The surface this nanobody covers is a patch of strands and neighbouring loops, carrying both aromatic and charged side chains, on a lipocalin/cytosolic fatty-acid binding domain-containing protein from Arcobacteraceae. All structures here come from a model, and the effects on binding are predicted from those structures, not measured.

Target sequence: MVITQTPYVLAKAPAPVNYLNAKQFSGLWYEIARTYNDFEKDCVGSTVEYKHVEPLKYEIINKCFKNTFDGKIIEYNGTAKPSNGKDMSEIDMTYFWVFTKEYRIINLDENYEWAVVSDIDMKTLWIINRKPFMKKEKLDNIVASLDKHMDTSKLIYTPHKKKED

Starting nanobody: QVQLVESGGGSVQAGGSLRLSCAASGSIFSRIVVGWYRQAPGKQRELVAAILPTGETKYADFVKGRFTISRDNAKNTVYLQMNSLKPEDTAVYYCKAHVVIYDSDTRGYDYWGQGTQVTVSS

Backbone model:
């Protein structure tokens, strides 16, 4: 038997949304759910802000609280440019000036109230929302749409401060 | 502030190996990206390799598998193992630290070492 070093056929992300208005997508988003990553392992209350600084560029600001909502605010930053040369539905995110990976917006609310961002292999993913909480029914529908592309039991649901805190 | 101390440079014949070390000051090591850059006389400083706090690495195309960057969190040190050295690798090698995960007490500062000479003779 010849053992080939064929890479695993990874689950492929859905196609990116057909169109994304960069200005409407910009601004602050609250992270609702994510896949595991080392940068957020101690995070609560995570947010991402996309600052539209040039027609085809965002500056990205990620923030969270370390361990508890009383913890220090931790920040890390990056940039995003379209990988397709046209719009931000497919973006090259560069963190730490030299580490670039392609991501896509695979689902987007028609009013830009929530979105799903993933890499092309569905190994990293975020569900983001304009408000820190999302109605359970809506979140469940989004997660259900992901079941055929990933093991959704591995999603981590991000804590946020309650509104009255 | 971060202080960076490079070591491990020197002279070697083509085909030889050297290991460069970049020791960084303590408590922020887990929050820095460390890169090795090199600058030959009359040339611009260029990236050789970089490593994230998480261990993910990036190499310049000219490295072609000859160099390996690694980190030892217990020693707050980043290493560049350079194998199969060529005369073209002759340069001053600098380590650079950039604080990329910061809080109110730190910001995304760049810190450079003073450099260490690597000379590869034919």
């Amino acid at each position: 038997m010849v053992i080939t070093q064929t890479p695993y056929v990874l689950a492929k992300a859905p196609a990116p949304v057909n169109y994304l208005n960069a200005k409407q997508f910009s601004g602050l988003w609250y992270e609702i759910a994510r896949t595991y990553n080392d940068f957020e392992k101690d995070c609560v209350g995570s947010t991402v802000e996309y600052k539209h600084v040039e027609p085809l560029k965002y500056e990205i600001i990620n923030k969270c609280f370390k361990n508890t909502f009383d913890g220090k605010i931790i920040e890390y930053n990056g940039t995003a440019k379209p990988s397709n040369g046209k719009d931000m539905s497919e973006i090259d995110m560069t963190y730490f000036w030299v580490f670039t990976k392609e991501y896509r917006i695979i689902n987007l609310d028609e009013n830009y109230e929530w979105a799903v961002v993933s890499d092309i292999d569905m190994k990293t993913l975020w569900i983001i929302n304009r408000k820190p909480f999302m109605k359970k029914e809506k979140l469940d529908n989004i997660v259900a749409s992901l079941d055929k592309h990933m093991d959704t039991s591995k999603l981590i649901y991000t804590p946020h401060k309650k509104k009255e805190d | 502030q971060v202080q960076l101390v490079e070591s491990g440079g020197g002279s070697v014949q083509a085909g030889g190996s050297l290991r460069l070390s970049c020791a960084a000051s303590g408590s922020i090591f887990s929050r820095i990206v460390v890169g090795w850059y090199r600058q030959a006389p009359g040339k611009q400083r260029e990236l050789v390799a970089a490593i994230l706090p998480t261990g993910e690495t990036k190499y310049a195309d000219f490295v072609k598998g000859r160099f390996t960057i690694s980190r030892d969190n217990a020693k707050n040190t980043v290493y560049l193992q350079m194998n199969s050295l060529k005369p073209e690798d002759t340069a001053v090698y600098y380590c650079k630290a950039h604080v990329v995960i910061y809080d109110s007490d730190t910001r995304g500062y760049d810190y450079w070492g003073q450099g260490t000479q690597v000379t590869v003779s034919s």

Numbering runs sequentially along each chain, without an antibody scheme. Every substitution is in the binder, and each trial is compared with the working design, the best so far.

Problem: What happens with L to H at position 52 and D to S at position 103?

Solution: The pair is predicted to be damaging. In the working design, L52 in CDR2 lies against target F96 and F99, while D103 in CDR3 forms a salt bridge with target K72. Histidine is more polar than leucine and serine has no charge, so either could be responsible. The variant has no reliable pose to settle the matter.

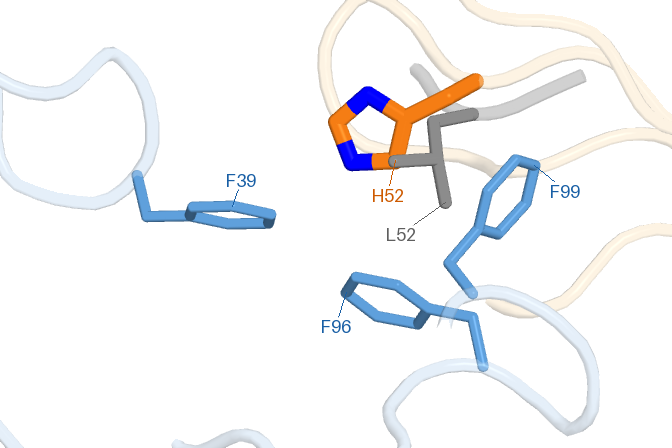
L to H at position 52 near target F39, F96 and F99, with the old side chain gray, the new one orange and target residues blue. Only one of the repeated predictions is pictured each time, with dashes for its possible hydrogen bonds; a bond that most other predictions lack is treated as absent in the text.

Problem: How does the design fare with V to M at position 33 and T to G at position 54?

Solution: The pair is predicted to be tolerated, though with no gain, and is not kept. V33 in CDR1 touches target F96, and T54 in CDR2 touches target D38. Methionine stays hydrophobic, while glycine removes a side chain. The model cannot place this variant confidently, so the tolerance is uncertain.

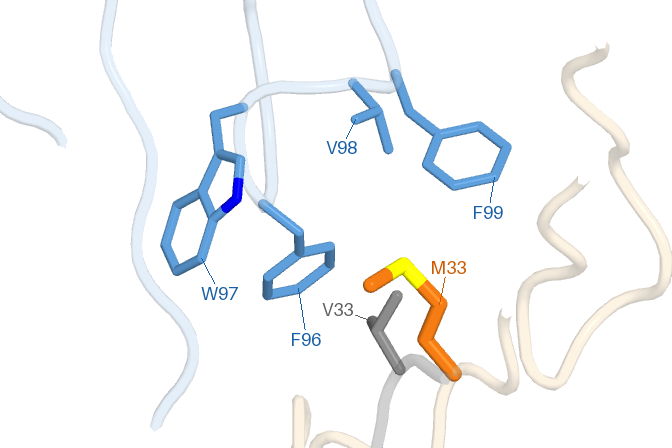
V to M at position 33, with target F96, W97, V98 and F99.

Problem: What about L to R at position 52 with D to T at position 103?

Solution: The modelled interface deteriorates. Arginine brings a charge to a position facing the target's phenylalanines, and threonine cannot supply the salt bridge to target K72. Both are plausible costs, but no dependable pose emerges.

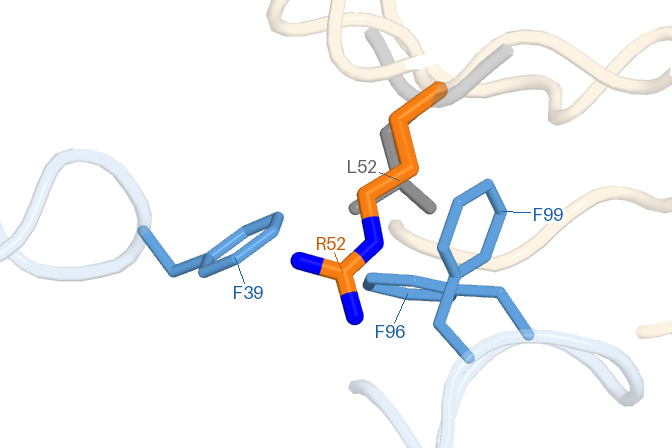
L to R at position 52, with target F39, F96 and F99.

Problem: What follows from L to W at position 52 and D to V at position 103?

Solution: The result is a predicted loss. Tryptophan is hydrophobic but may be too bulky beside target F96 and F99, and valine offers target K72 no charged partner. With the binding arrangement unresolved, the two effects cannot be separated.

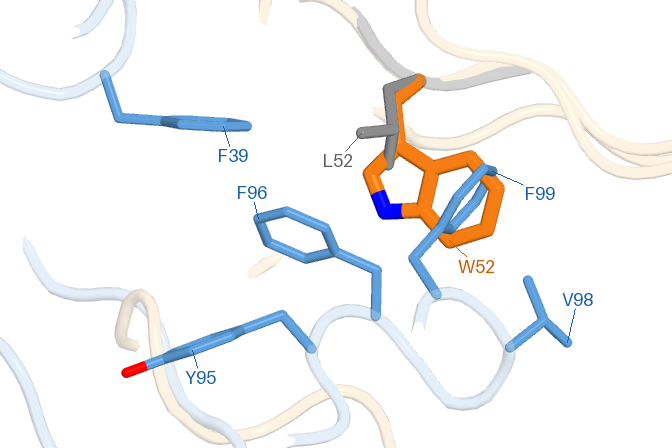
L to W at position 52, with the variant laid onto the earlier pose near target F96, V98 and F99.

Problem: What is the effect of L to Y at position 52 and V to L at position 100?

Solution: These substitutions are predicted to be damaging. Binder L52 and V100, the latter in CDR3, both rest on target F96, so enlarging them together might crowd that ring. This is only an inference, as the variant's placement is uncertain.

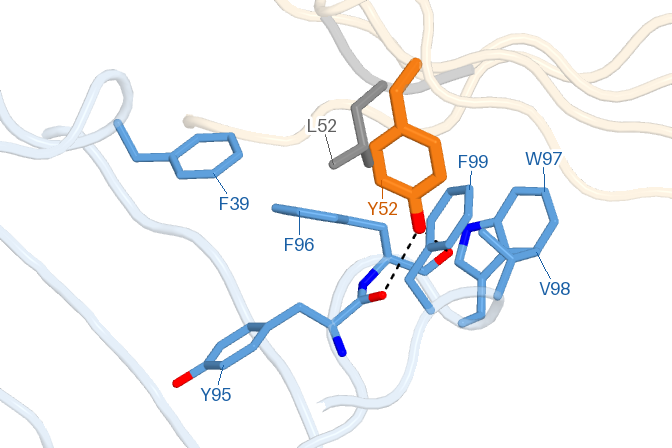
L to Y at position 52, with target F39, F96 and F99.

Problem: What comes of L to P at position 52, K to N at position 58 and S to E at position 104?

Solution: The trio is predicted to be tolerated, and the working design stays as it is. In CDR2, P52 still meets target F96 and F99, and N58 retains the lysine's contacts with target V98 and F99. Position 104 in CDR3 goes from grazing target I73 to grazing K72, and binder T54 loses touch with target D38. Proline's compact, nonpolar ring seems able to stand in for leucine here.

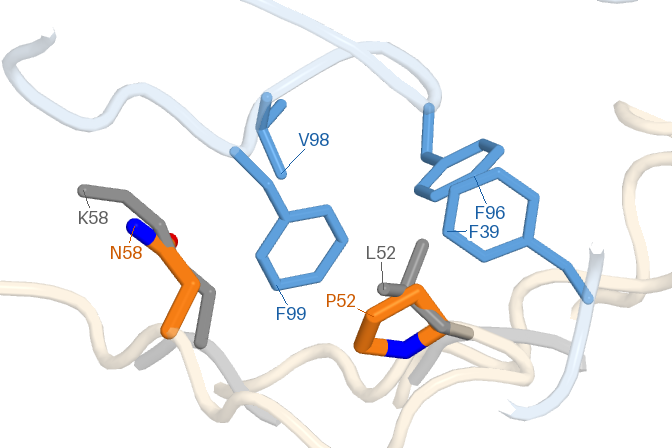
L to P at position 52 and K to N at position 58, with target F96, V98 and F99.

Problem: How does CDR3 respond to I to Y at position 101 and Y to G at position 102?

Solution: The modelled interface improves, and this becomes the working design. Where I101 touched target F39, Y101 lies against target K66, K72, I73 and I74, whose hydrocarbon portions suit an aromatic ring. Position 102 gives up its hydrogen bonds to target E75 and N77, and the glycine pairs backbone to backbone with target I73.

Binder V100 takes over the backbone bond to target E75 and reaches Y76, while binder R107 gains contact with target I73. Binder D105 loses its salt bridge to target K72. The loop appears to settle differently along the strand, perhaps helped by glycine's flexibility, though neither substitution can be credited alone.

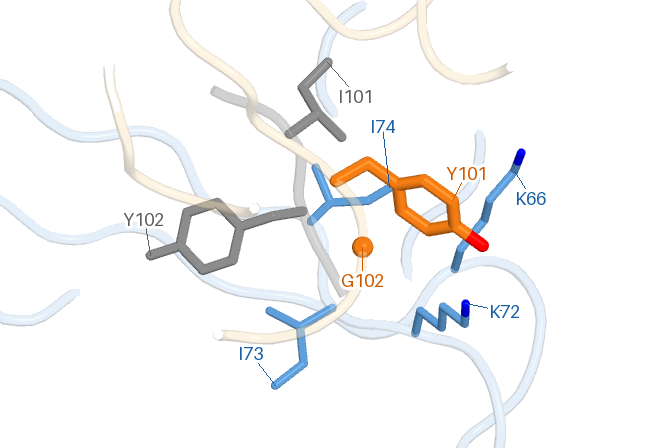
I to Y at position 101 and Y to G at position 102, with the old binder laid onto the new pose beside target K66, K72, I73 and I74.

Problem: What results from G to F at position 102, D to E at position 103 and R to V at position 107?

Solution: There is a predicted loss, and the pose shifts. In CDR3, F102 leans on target E75 but lacks the glycine's backbone bond to target I73. V107 has no lasting contact, whereas arginine, despite lying near the like-charged target K63, touched target I73 and formed a salt bridge with E75. Binder V100 also loses its backbone bond to target E75. E103 forms salt bridges with target K66 and K72, but these apparently do not make up for the disrupted strand pairing.

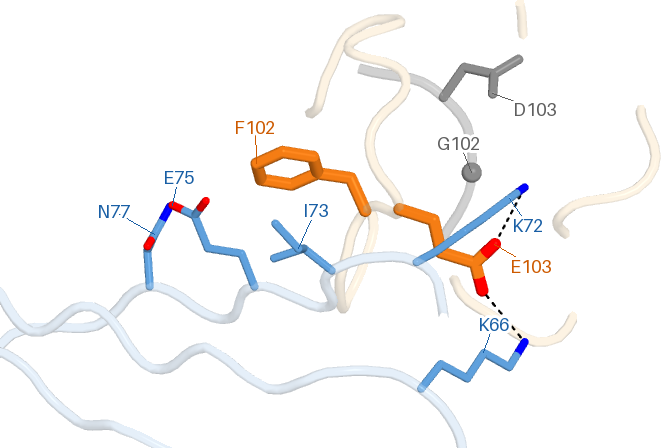
D to E at position 103 and G to F at position 102, with the old binder laid onto the new pose beside target K66, K72, I73 and E75.

Problem: What do L to V at position 52 and G to S at position 102 do?

Solution: The modelled interface deteriorates sharply. Binder L52 by now touches target F39 as well as F96 and F99, and valine has less reach. Serine may restrict the backbone shape that lets binder G102 pair with target I73. No trustworthy pose is available to check either idea.

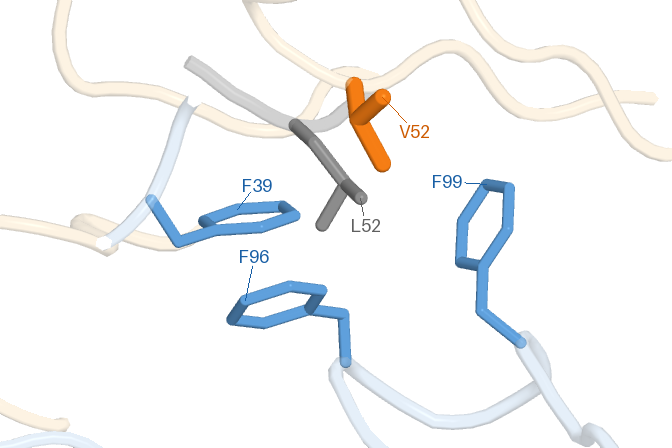
L to V at position 52, with target F39, F96 and F99.

Problem: How do L to I at position 52 and V to L at position 100 turn out?

Solution: They are predicted to be severely damaging. Both stay hydrophobic but change the branching, at position 52 against the target's phenylalanines and at position 100 against target Y76 and F96. Shape may matter, but the model finds no convincing placement, and the old contacts do not explain so large a loss.

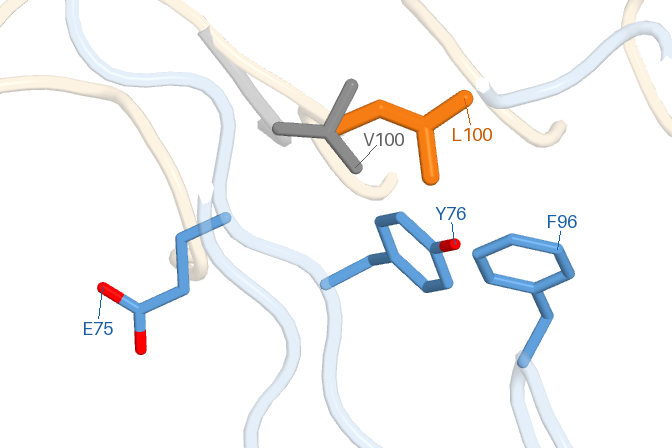
V to L at position 100, with target E75, Y76 and F96.

Problem: What is predicted for L to N at position 52 and Y to L at position 101?

Solution: A large loss is predicted. Asparagine puts a polar amide at a position facing aromatic rings, and leucine lacks the broad face that binder Y101 lays across target K66, K72, I73 and I74. Either could weaken the packing, though the variant's pose is undetermined.

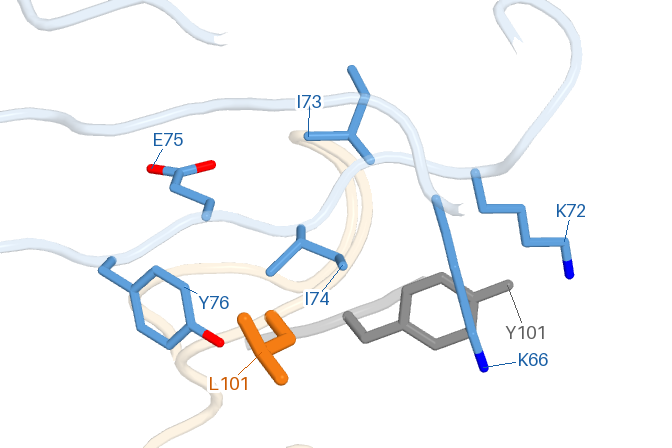
Y to L at position 101, with the variant laid onto the earlier pose beside target K66, K72, I73 and I74.

Problem: What happens with L to T at position 52, K to N at position 96 and D to L at position 110?

Solution: The modelled interface deteriorates greatly. In CDR3, binder K96 rests on target W97 and binder D110 just brushes it. Asparagine shortens the first, leucine removes the charge of the second, and threonine offers the target's phenylalanines less nonpolar surface. Without a credible pose, the cause remains open.

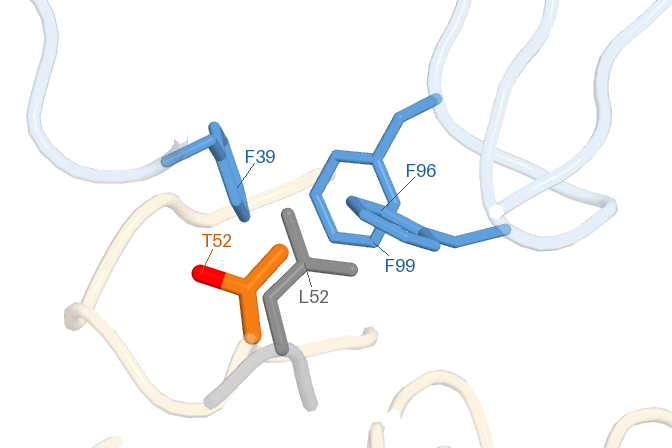
L to T at position 52, with target F39, F96 and F99.

Problem: How does the design respond to P to L at position 53 and H to Y at position 98?

Solution: The pair is predicted to be advantageous and is carried forward. Position 53 in CDR2 has no consistent target contact before or after. In CDR3, Y98 keeps the histidine's packing on target F96 and W97, and adds hydrogen bonds to the backbone of target E75 and N77 and to the N77 side chain. Binder D110 settles against target W97, while binder V100 leaves target F96. Tyrosine's longer reach and hydroxyl offer a plausible explanation, although L53 could contribute by reshaping its loop.

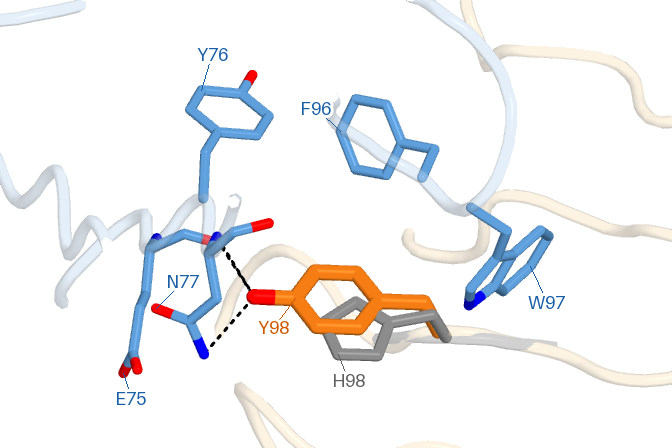
H to Y at position 98, with target E75, N77, F96 and W97.

Problem: What follows from I to D at position 28, T to A at position 57 and V to M at position 100?

Solution: There is a predicted gain, and all three join the working design. In CDR1, D28 forms a salt bridge with target K66, where isoleucine had no regular contact. Position 57 in CDR2 only skims target F99 either way. M100 keeps the backbone bond to target E75 and the contact with Y76, and its long, flexible side chain also reaches target F39 and F96.

Binder R31 gains a salt bridge with target D42, a hydrogen bond to the F39 backbone and contact with I74, while binder L52 leaves target F39. Charge pairing and fuller packing may both help.

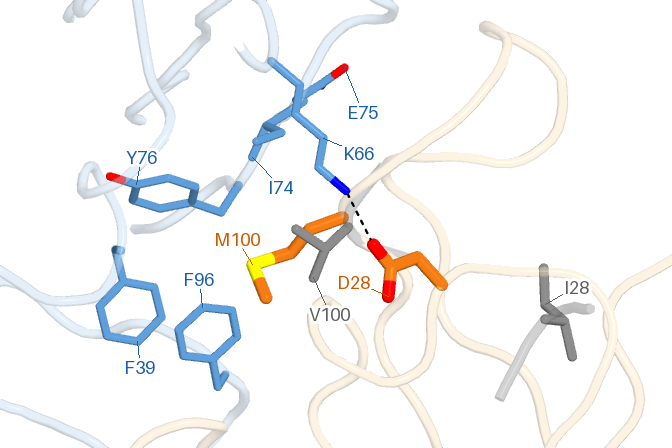
V to M at position 100 and I to D at position 28, with target F39, K66, Y76 and F96.

Problem: What comes of A to W at position 50 and G to Q at position 108?

Solution: The pair is predicted to be severely damaging. Binder A50 in CDR2 sits against target W97 and F99, and binder G108 in CDR3 lightly touches target E75 and N77. Larger side chains may not fit in these places, but the model gives no firm pose to show a clash.

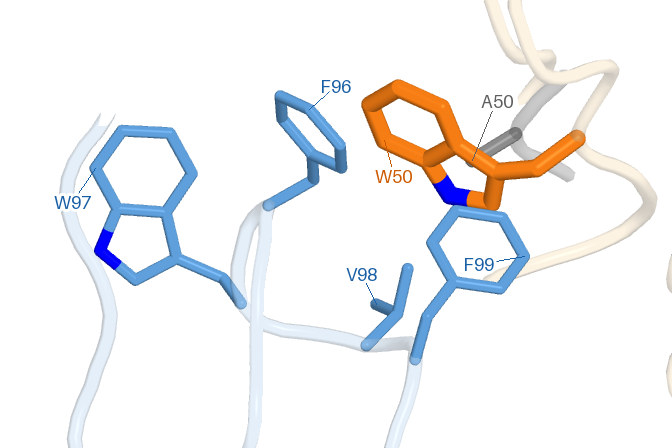
A to W at position 50, with target F96, W97 and F99.

The best design overall comes from trial 14, and its modelled interface is confident and far better than the starting one. It carries D28, L53, A57, Y98, M100, Y101 and G102, with L53 now touching target F39.

Final nanobody: QVQLVESGGGSVQAGGSLRLSCAASGSDFSRIVVGWYRQAPGKQRELVAAILLTGEAKYADFVKGRFTISRDNAKNTVYLQMNSLKPEDTAVYYCKAYVMYGDSDTRGYDYWGQGTQVTVSS

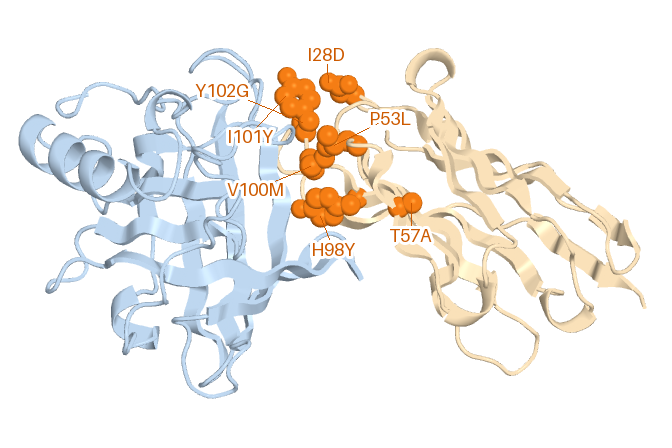
The final complex, with the target pale blue, the binder pale orange and side chains that differ from the start as orange spheres.

The predictions favor a binder that covers the target's hydrophobic loop, F96 to F99, with small or medium nonpolar side chains at binder positions 33, 47, 50 and 52. They favor tyrosine at 98 to combine ring packing with hydrogen bonds to target N77, and methionine at 100 among target F39, Y76 and F96. Along the target's I73 to E75 strand, they favor backbone pairing from binder positions 100 and 102, with tyrosine at 101 and glycine at 102. Complementary charges complete the interface: binder D28 with target K66, R31 with target D42, D103 with target K72, and R107 with target E75.

The predictions argue against bulk at binder positions 50 and 108, replacing G102, and removing the charge at 103 or 107. Leucine is the safest choice at 52, where only proline appears in a tolerated variant. Because substitutions always come in groups, these preferences are inferences about combinations, not isolated effects.